# An antibody Fv against a Celeribacter monooxygenase

## The starting design and how it sat

The starting design was an antibody Fv directed at the antibiotic biosynthesis monooxygenase from Celeribacter. Nothing was measured: every structure and outcome here is a computed prediction.

Target sequence: MNIQMIETVIFQLAEGATETDLAARAQDLEAYFLTFPGYLGRALYKREDGNWVDQISWADQATMEACDAGFRDHPAAAPYMALVKPESVIMHRTPPIFAKAADLEAA

Starting design: VH: QITLKESGPTLVKPTQTLTLTCTVSGFSVADNHVNWIRQPPGKALEWLGVILSAGVTRYNAAFMSRLTITKDNSKNQVVLTMNNMDPVDTATYYCARLIINIFITGMDYWGQGTLVTVSS VL: DIQMTQSPSSLSASVGDRVTITCKASQDGIYYVAWYQQKPGKAPKLLIYDTTNRYTGVPDRFSGSGYGTDFTFTISSLQPEDIATYFCQQDQFYPWTFGQGTKLEIK

Computed backbone of the complex, before any changes:
């Protein structure tokens, strides 16, 4: 499937939240994202400026929107959001002008 | 100037199908999400469902057997269709823009509502 | 479905008073509650989203708090233009549900 939407969430950790907790809560959310056939990939990483980035690749806008609309209803959502400083959140949802993935699955 | 306006019949007989149109100005339904909500006289508001910008719908399970939400991007309109109306469906019907993402959910602009009476 | 029970159903207060309206959820684990204002003959307006955050342009006198089952909406200093019905909504678990409303009047 081709990447048609990139969803990027940039944030700071809430006071007292740890990288270990964030990774665990991100893993808990993976089961939810995997229920969407248009979910293509995800990376959660820390930038050099200390901000965290959760970046998600989608096959289409409709699947991305359906996933976002169901997010709060999923039991893994609130524990993940508890680790995020809400006022720090910046969110982008944008079609890429170029996106390629190497075919590592064939190896 | 964002506005939403509900239009359609104000009186419907039991068993008939209700069709309401939400006409939107000031934003595009192609790029935004629209809910339908109703308020029976003297009762709480009830969320009926939503159509997302890309056309995906989600319905309240209590109504989903007889409820359809569609839209026409070229007319900037969202349409509610509800089959098999009953006197208990008498309510003021609203359309409202939904802001929804992982971090924010809210209905920030509402229409003024239209009263639909279901009686013999 | 989650029921949202507001109290009081109506109240009367003087300009400058602190006004408090509560909303109780029928099940625990609720984090996301919105508050709306509806003036007679007018469309509802969003005041508070995500329990504590004021929507754009909403005066500082309006605030929200709570978690779990008990949620509070406060007007710190009542103004004459605040005559309205106020209602809460949980927008976390589908179907989203509303409180029955609180009618606020000025003495």
């Amino acid at each position: 499937m081709n990447i048609q939407m990139i969803e990027t969430v940039i944030f700071q950790l809430a006071e007292g939240a740890t990288e270990t907790d964030l990774a665990a809560r991100a893993q808990d959310l993976e089961a939810y994202f995997l229920t969407f056939p248009g979910y293509l990939g995800r990376a959660l990483y820390k930038r050099e400026d200390g901000n965290w980035v959760d970046q998600i690749s989608w096959a289409d806008q409709a699947t991305m929107e359906a996933c976002d609309a169901g997010f709060r209803d999923h039991p893994a959502a609130a524990p993940y959001m508890a680790l995020v400083k809400p006022e720090s959140v910046i969110m982008h949802r944008t079609p890429p002008i170029f996106a390629k993935a190497a075919d590592l699955e064939a190896a | 100037q964002i506005t939403l306006k509900e239009s359609g019949p104000t009186l419907v007989k039991p068993t008939q199908t209700l069709t309401l149109t939400c006409t939107v100005s000031g934003f595009s339904v192609a790029d935004n999400h629209v809910n339908w909500i109703r308020q029976p006289p003297g009762k709480a508001l009830e969320w009926l469902g939503v159509i997302l910008s890309a056309g995906v719908t989600r319905y309240n399970a209590a109504f989903m057997s007889r409820l359809t939400i569609t839209k026409d991007n070229s007319k900037n309109q969202v349409v509610l269709t509800m089959n098999n109306m009953d006197p208990v469906d008498t309510a003021t019907y609203y359309c409202a823009r939904l802001i929804i993402n992982i971090f924010i959910t809210g209905m920030d602009y509402w229409g003024q509502g239209t009263l639909v009476t279901v009686s013999s | 479905d989650i029921q949202m029970t507001q109290s009081p159903s109506s109240l009367s207060a003087s300009v400058g008073d602190r006004v408090t309206i509560t909303c109780k959820a029928s099940q625990d684990g609720i984090y996301y509650v919105a508050w709306y204002q509806q003036k007679p003959g007018k469309a509802p307006k969003l005041l508070i989203y995500d329990t504590t955050n004021r929507y754009t342009g909403v005066p500082d006198r309006f605030s929200g708090s709570g978690y779990g089952t008990d949620f509070t909406f406060t007007i710190s200093s009542l103004q004459p233009e605040d005559i309205a019905t106020y209602f809460c909504q949980q927008d976390q678990f589908y179907p989203w549900t509303f409180g029955q409303g609180t009618k606020l009047e000025i003495k």

Residues are numbered sequentially along each chain, not by an antibody scheme. Binder residues are marked heavy-chain or light-chain; all others belong to the target.

CDR-H2 lay against the helical residues Gln61, Ala62 and Glu65. CDR-H3 reached a hydrophobic patch formed by Val9, Phe71, Met81, Val84, Val89 and Met91. The light chain gathered around Arg72 and Asp73 and extended to Ala78.

## Arg72 and the surrounding helical surface

The first design combined light-chain Tyr32→Ile, Asp91→Lys and Gln92→Pro. All three original residues met Arg72, the aspartate through a salt bridge, and the glutamine also shared a backbone hydrogen bond with Asp73. With these swaps, predicted engagement was severely impaired relative to the start. The Fv could not be placed reliably. A lysine facing Arg72 would bring like charges together, and proline restricts the backbone, but neither effect was isolated.

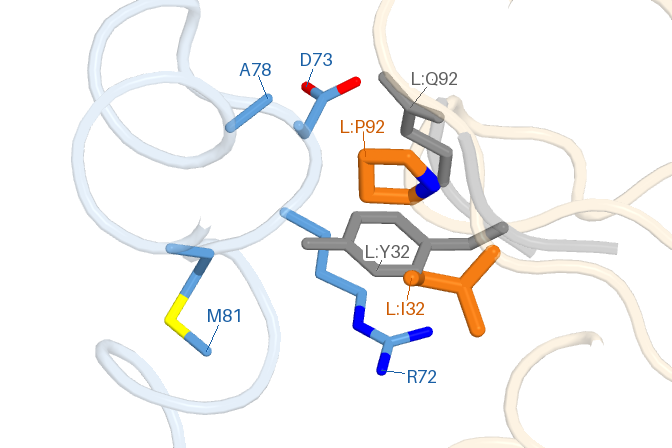
Light-chain Gln92→Pro and Tyr32→Ile are laid onto the starting pose, with old side chains in gray, new ones in orange, and target Arg72, Asp73, Ala78 and Met81 in blue. In every panel, a dashed line is a polar contact in that particular model; the text follows the consensus of the predictions, so the two can differ.

Next came heavy-chain Arg58→Thr and Ile100→Trp with light-chain Tyr94→Asn. The arginine had grazed Ala66 and Gly70, the isoleucine had rested on Ala69, and the tyrosine had lain against Ala69 and Asp73, hydrogen bonding to both. The computed effect on binding was detrimental. No dependable pose emerged, leaving crowding at Ala69 and loss of the tyrosine ring as possible causes.

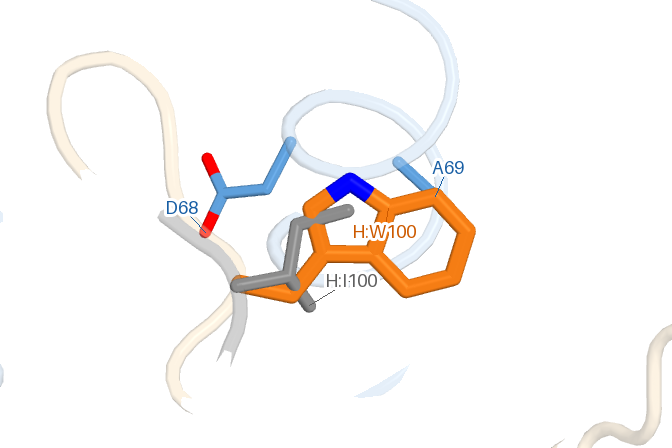
Heavy-chain Ile100→Trp is shown beside target Asp68 and Ala69.

Light-chain Tyr94→Asn was then paired with light-chain Tyr31→Gln, which replaced a ring resting on Ala78. The model estimated that the pair diminished binding, and it left the placement uncertain. This design shared the asparagine with the previous one, which cast suspicion on that swap without isolating it.

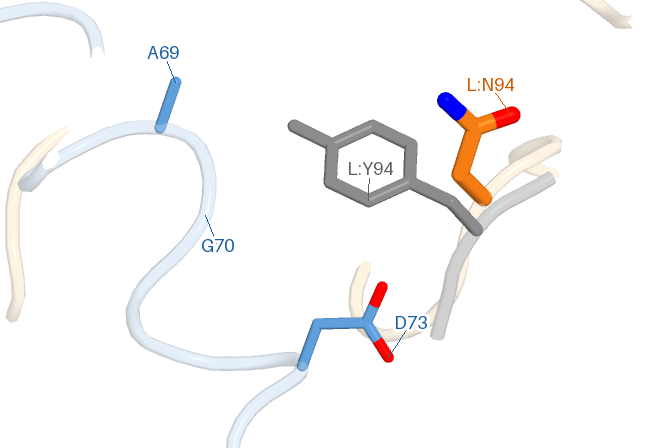
Light-chain Tyr94→Asn is shown with target Ala69, Gly70 and Asp73.

Light-chain Tyr31→Phe, made alone, removed only the hydroxyl from the ring beside Ala78. The target was predicted to be held about equally tightly, and the start remained the current lead. Phenylalanine kept the Ala78 contact, suggesting that the hydroxyl added little against this small nonpolar residue.

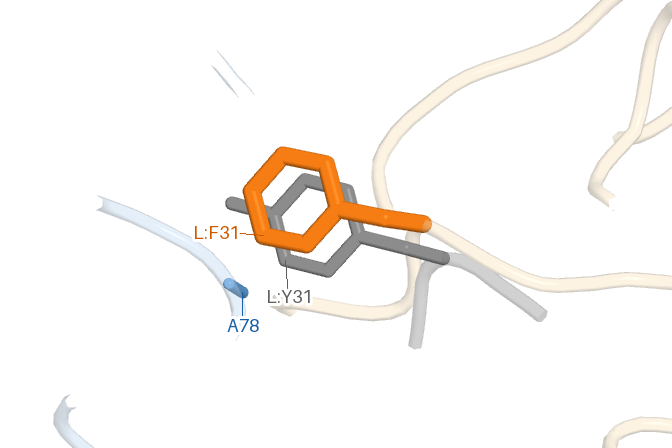
Light-chain Tyr31→Phe is shown next to target Ala78.

Another design joined heavy-chain Ser53→Glu and Asn101→Leu to light-chain Tyr31→Asn. The serine had hydrogen bonded to Gln61 and Glu65, the asparagine had touched Met91, and the tyrosine had covered Ala78. A binder taking on all three was expected to engage less well. Its contacts could not be assigned, though replacing a hydrogen bond donor with an acid beside Glu65 could plausibly cause repulsion.

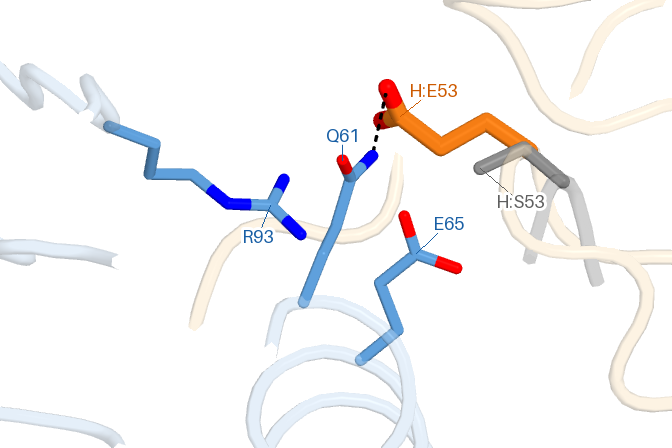
Heavy-chain Ser53→Glu is shown among target Gln61, Glu65 and Arg93.

Heavy-chain Thr105→Arg and light-chain Tyr32→Phe altered two neighbors of Arg72: the threonine had hydrogen bonded to it, and the tyrosine had lain against it. The predicted effect was strongly detrimental. There was no trustworthy pose to inspect, but a long, positive side chain beside the target's arginine seemed a likelier cause than a missing hydroxyl.

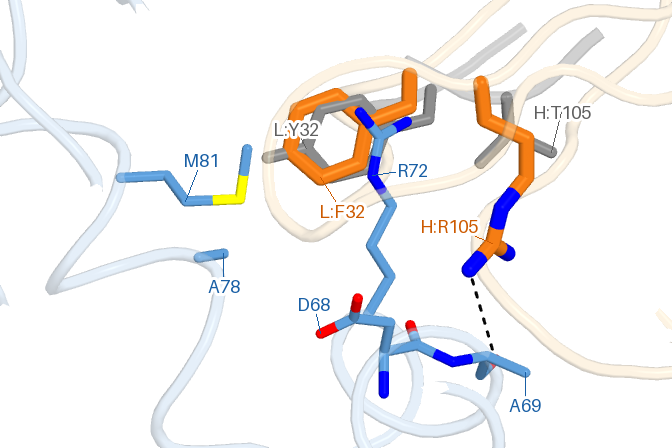
Heavy-chain Thr105→Arg and light-chain Tyr32→Phe are shown with target Asp68, Ala69, Arg72, Ala78 and Met81.

## The CDR-H2 edge and the light-chain salt bridges

Heavy-chain Val56→Gly removed a side chain that had leaned on Ala62. The model estimated that this boosted binding, and the design became the current lead, carrying the glycine forward. The new residue made no consistent contact with the target, so contacts did not explain the gain. Glycine may have relieved crowding or allowed the loop a more comfortable backbone shape.

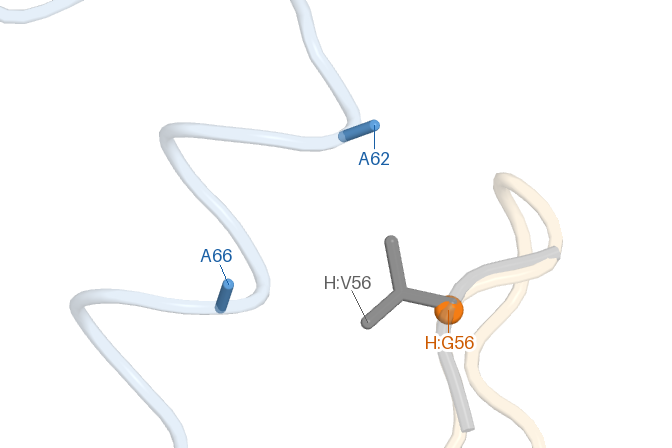
Heavy-chain Val56→Gly is shown near target Ala62 and Ala66.

On that lead, heavy-chain Ala54→Asp and Phe103→Ile were combined with light-chain Tyr32→Leu. The alanine had touched Gln61 and Ala62, with a backbone hydrogen bond to Glu65. The phenylalanine had met Val9, Met81, Val89 and Met91, and its backbone had bonded to Arg72, which the tyrosine flanked. With these swaps adopted, the predicted hold was far weaker, and the pose was unresolved. An acid near Glu65 and the loss of two aromatic rings could each have contributed.

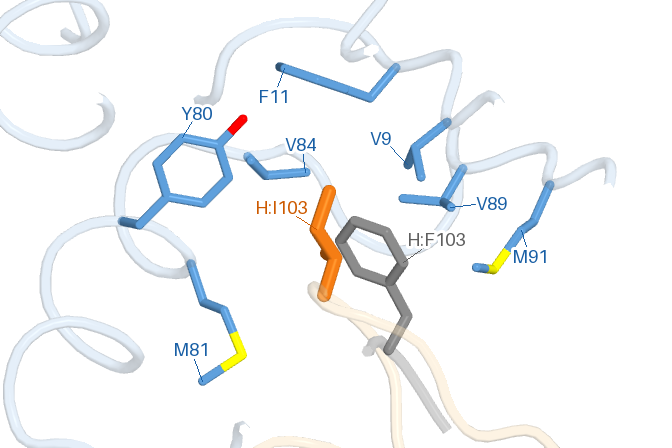
Heavy-chain Phe103→Ile is shown with target Val9, Phe11, Tyr80, Met81, Val84, Val89 and Met91.

Heavy-chain Arg58→Lys and light-chain Asp91→Glu both kept their charges. The arginine had brushed Ala66, Ala69 and Gly70, while the aspartate had formed a salt bridge with Arg72. The binder's modelled engagement was impaired. The lysine found no lasting contact, the glutamate only skimmed Arg72, and light-chain Tyr94 lost its backbone hydrogen bond to Asp73. The salt bridge apparently depended on side-chain length as well as charge, although the lysine may have shared the cost.

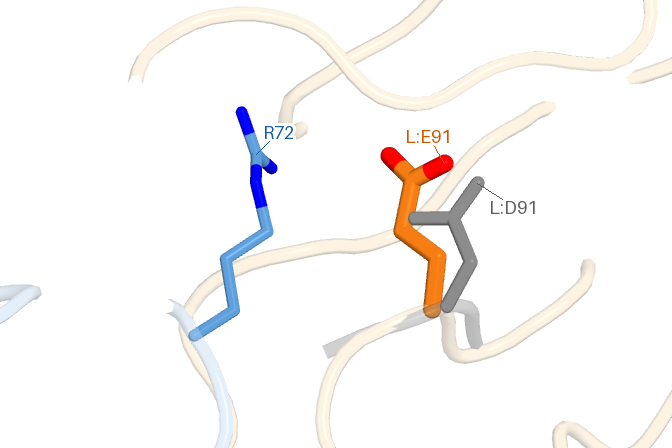
Light-chain Asp91→Glu is shown beside target Arg72.

The next design carried heavy-chain Leu52→Ser with light-chain Asp50→Ile and Phe93→Leu. The original leucine had rested against Glu65, the aspartate had made the other salt bridge to Arg72, and the phenylalanine had touched Asp73. The effect on predicted binding was severely detrimental, with no reliable placement. Isoleucine cannot balance an arginine's charge, a plausible cost, and the two smaller side chains may also have given up useful surface.

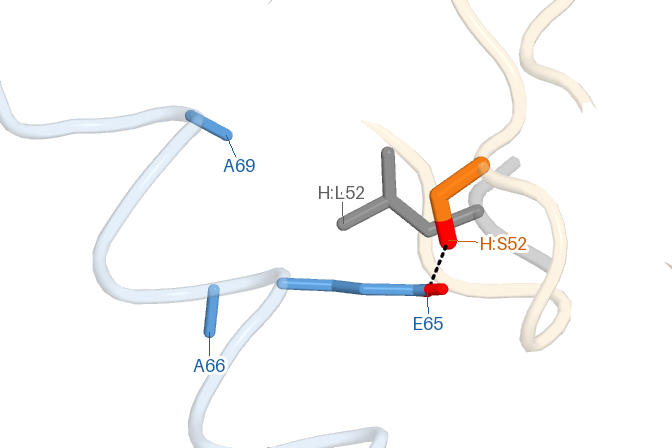
Heavy-chain Leu52→Ser is shown with target Glu65, Ala66 and Ala69.

## The rim from Arg72 to Ala78

Light-chain Tyr32→Phe was now made alone, changing the ring alongside Arg72. The model estimated essentially no change in binding, and the swap was not kept. Phenylalanine stayed against Arg72 and also reached Met81. The hydroxyl thus looked dispensable, which pointed to heavy-chain Thr105→Arg as the main problem in the earlier pair.

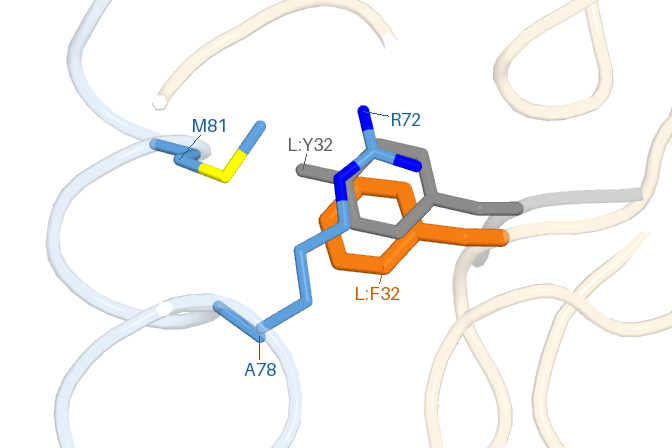
Light-chain Tyr32→Phe is shown with target Arg72, Ala78 and Met81.

Heavy-chain Thr105→Gln and light-chain Tyr31→Leu replaced, respectively, a hydrogen bond partner of Arg72 and the ring on Ala78. The target was expected to be held about as tightly as before, so the current lead stood. Leucine maintained the Ala78 contact. Glutamine lay against Arg72 without the hydrogen bond, and heavy-chain Phe103 lost its backbone bond to the same arginine. Either those bonds contributed little or the new packing compensated for them.

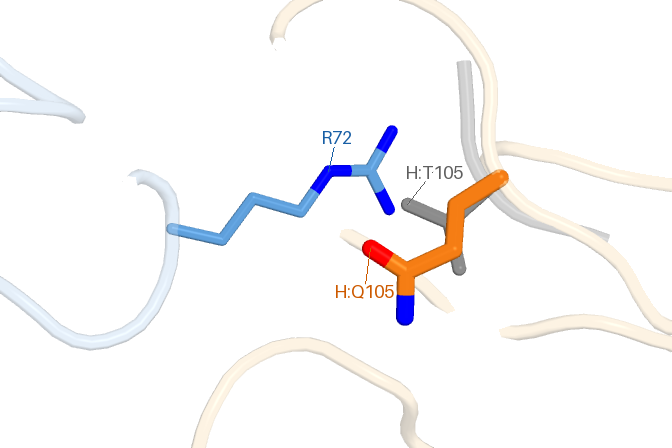
Heavy-chain Thr105→Gln is shown next to target Arg72.

Light-chain Gln92→Tyr changed a residue that had touched Arg72 and bonded backbone to backbone with Asp73. With this single swap, predicted engagement was greatly impaired. The model settled on no clear pose. Tyrosine can make the same backbone bond in principle, so its bulky, rigid ring may instead have disturbed the fit around Arg72.

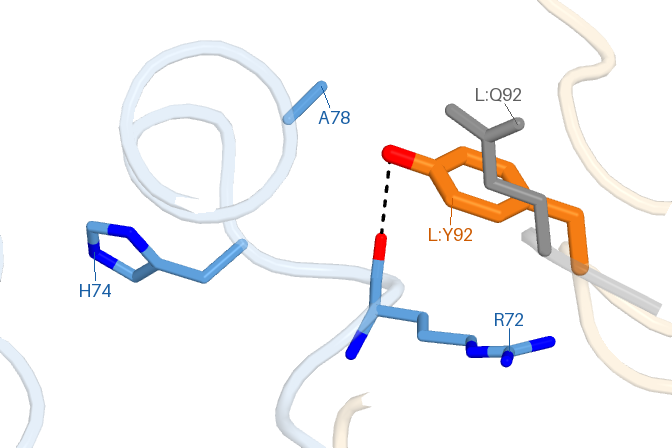
Light-chain Gln92→Tyr is shown among target Arg72, His74 and Ala78.

Heavy-chain Ile104→Val came with light-chain Tyr31→Val and Thr52→Ser. The isoleucine had only grazed Arg72, the tyrosine had covered Ala78, and the threonine had made no regular target contact. The computed effect on binding was favorable, and all three swaps passed into the current lead. The heavy-chain valine still grazed Arg72, the light-chain valine just reached Ala78, and the serine had no stable partner. These contacts offered no clear explanation. Smaller side chains may have eased the fit, but no individual swap could be credited.

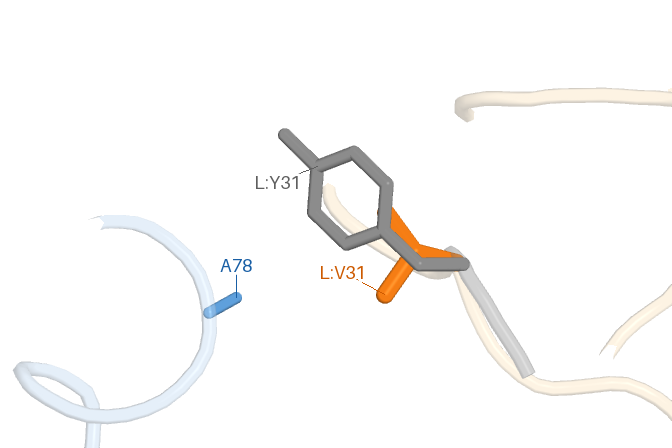
Light-chain Tyr31→Val is shown beside target Ala78.

## The CDR-H3 and CDR-L3 contacts

Heavy-chain Ile100→Leu and Ile102→Trp changed one residue resting on Ala69 and another touching Phe71 and Met91. The model estimated that the pair boosted binding, and this design became the current lead. Leucine kept the Ala69 contact. Tryptophan retained Phe71 and Met91, reached Val9, Phe33, Asp54 and Ile56, and hydrogen bonded to Asp68. Neighboring heavy-chain Phe103 also picked up Val84. The large indole ring, with its hydrogen bond donor, probably suited a mostly hydrophobic pocket containing acidic groups, although its share was not separated from the leucine's.

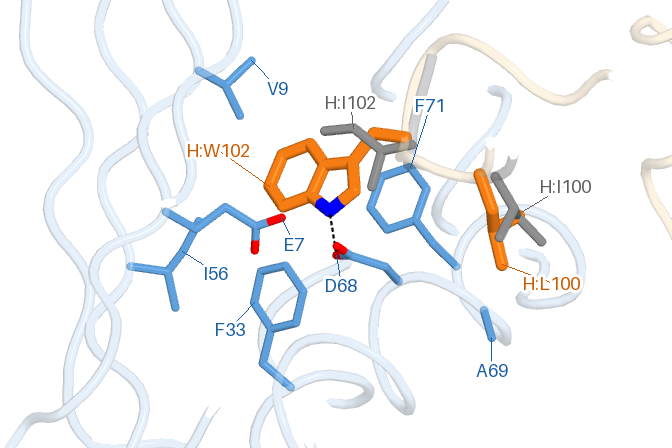
Heavy-chain Ile102→Trp and Ile100→Leu are shown with target Glu7, Val9, Phe33, Ile56, Asp68, Ala69 and Phe71.

Heavy-chain Ser53→Thr and Phe103→Ile followed. The serine had hydrogen bonded to Gln61 and Glu65, and the phenylalanine had spanned Val9, Met81, Val84, Val89 and Met91. With both adopted, the predicted hold was about equally tight, and neither was carried forward. Threonine kept only a backbone bond to Glu65, while isoleucine kept Val89, Met91 and the backbone bond to Arg72. The adjacent tryptophan may have made a smaller hydrophobic residue sufficient, or the earlier loss involving this isoleucine may have come from its companion swaps.

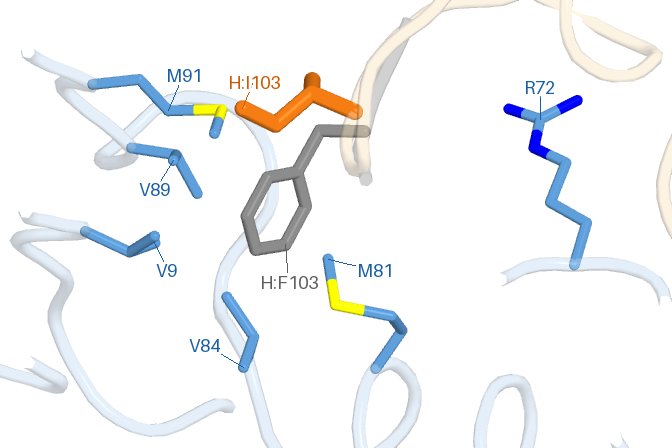
Heavy-chain Phe103→Ile is shown with target Val9, Arg72, Met81, Val84, Val89 and Met91.

Light-chain Tyr94→Asn was then made alone. The tyrosine had lain across Ala69 and Asp73, bonding to the backbone of Ala69 and, through its own backbone, to Asp73. The binder's predicted engagement was impaired. Asparagine made only glancing contact with Asp73, while heavy-chain Arg58 settled against Ala69 and heavy-chain Phe103 lost Val84. The shorter side chain probably could not span the same surface, consistent with both earlier designs that contained it.

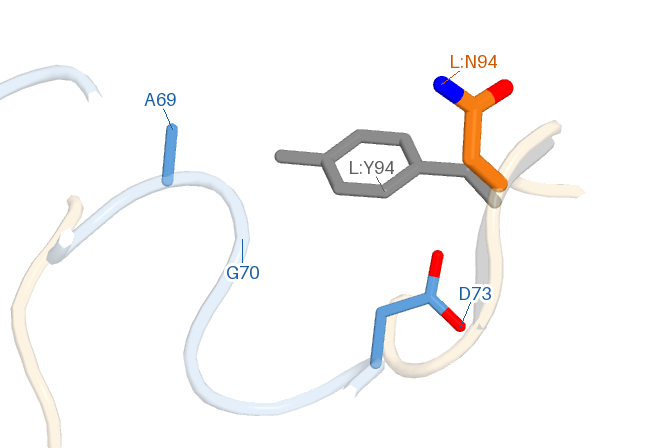
Light-chain Tyr94→Asn is shown beside target Ala69, Gly70 and Asp73.

## The whole interface

The best design carried heavy-chain Val56→Gly, Ile100→Leu, Ile102→Trp and Ile104→Val, with light-chain Tyr31→Val and Thr52→Ser. Its predicted binding ranked far above that of the start, and its interface was modelled with moderate confidence.

Final design: VH: QITLKESGPTLVKPTQTLTLTCTVSGFSVADNHVNWIRQPPGKALEWLGVILSAGGTRYNAAFMSRLTITKDNSKNQVVLTMNNMDPVDTATYYCARLILNWFVTGMDYWGQGTLVTVSS VL: DIQMTQSPSSLSASVGDRVTITCKASQDGIVYVAWYQQKPGKAPKLLIYDTSNRYTGVPDRFSGSGYGTDFTFTISSLQPEDIATYFCQQDQFYPWTFGQGTKLEIK

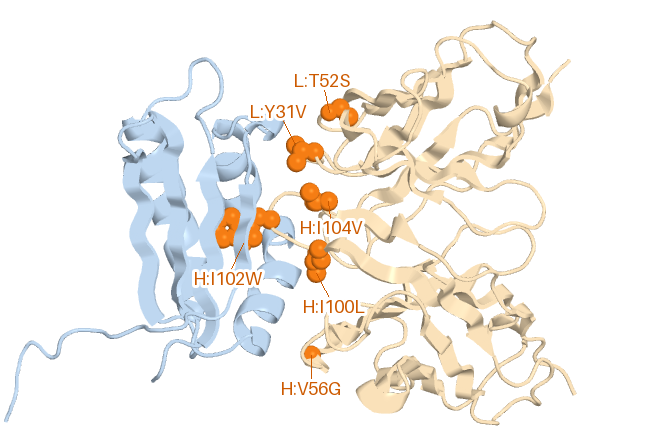
The final complex is shown with the target in pale blue, the binder in pale orange, and side chains that differ from the start as orange spheres.

Around Arg72, the predictions favored short acids at light-chain positions 50 and 91 and an aromatic ring, tyrosine or phenylalanine, at light-chain 32. Along Ala69 and Asp73, they favored keeping light-chain Gln92 and Tyr94, each supported by a single swap. In the hydrophobic pocket, they favored heavy-chain Trp102, introduced together with heavy-chain Leu100, beside a nonpolar residue at heavy-chain 103. At the edges, they favored heavy-chain Gly56 and a small hydroxyl side chain at heavy-chain 53, while light-chain 31 accepted several nonpolar residues.

The clearest things to avoid were a bulky ring at light-chain 92 and a short amide at light-chain 94. On the less direct evidence of combined swaps, the predictions also disfavored positive charge near Arg72, acids near Glu65, proline at light-chain 92, and changes that broke either salt bridge, even when the charge was preserved.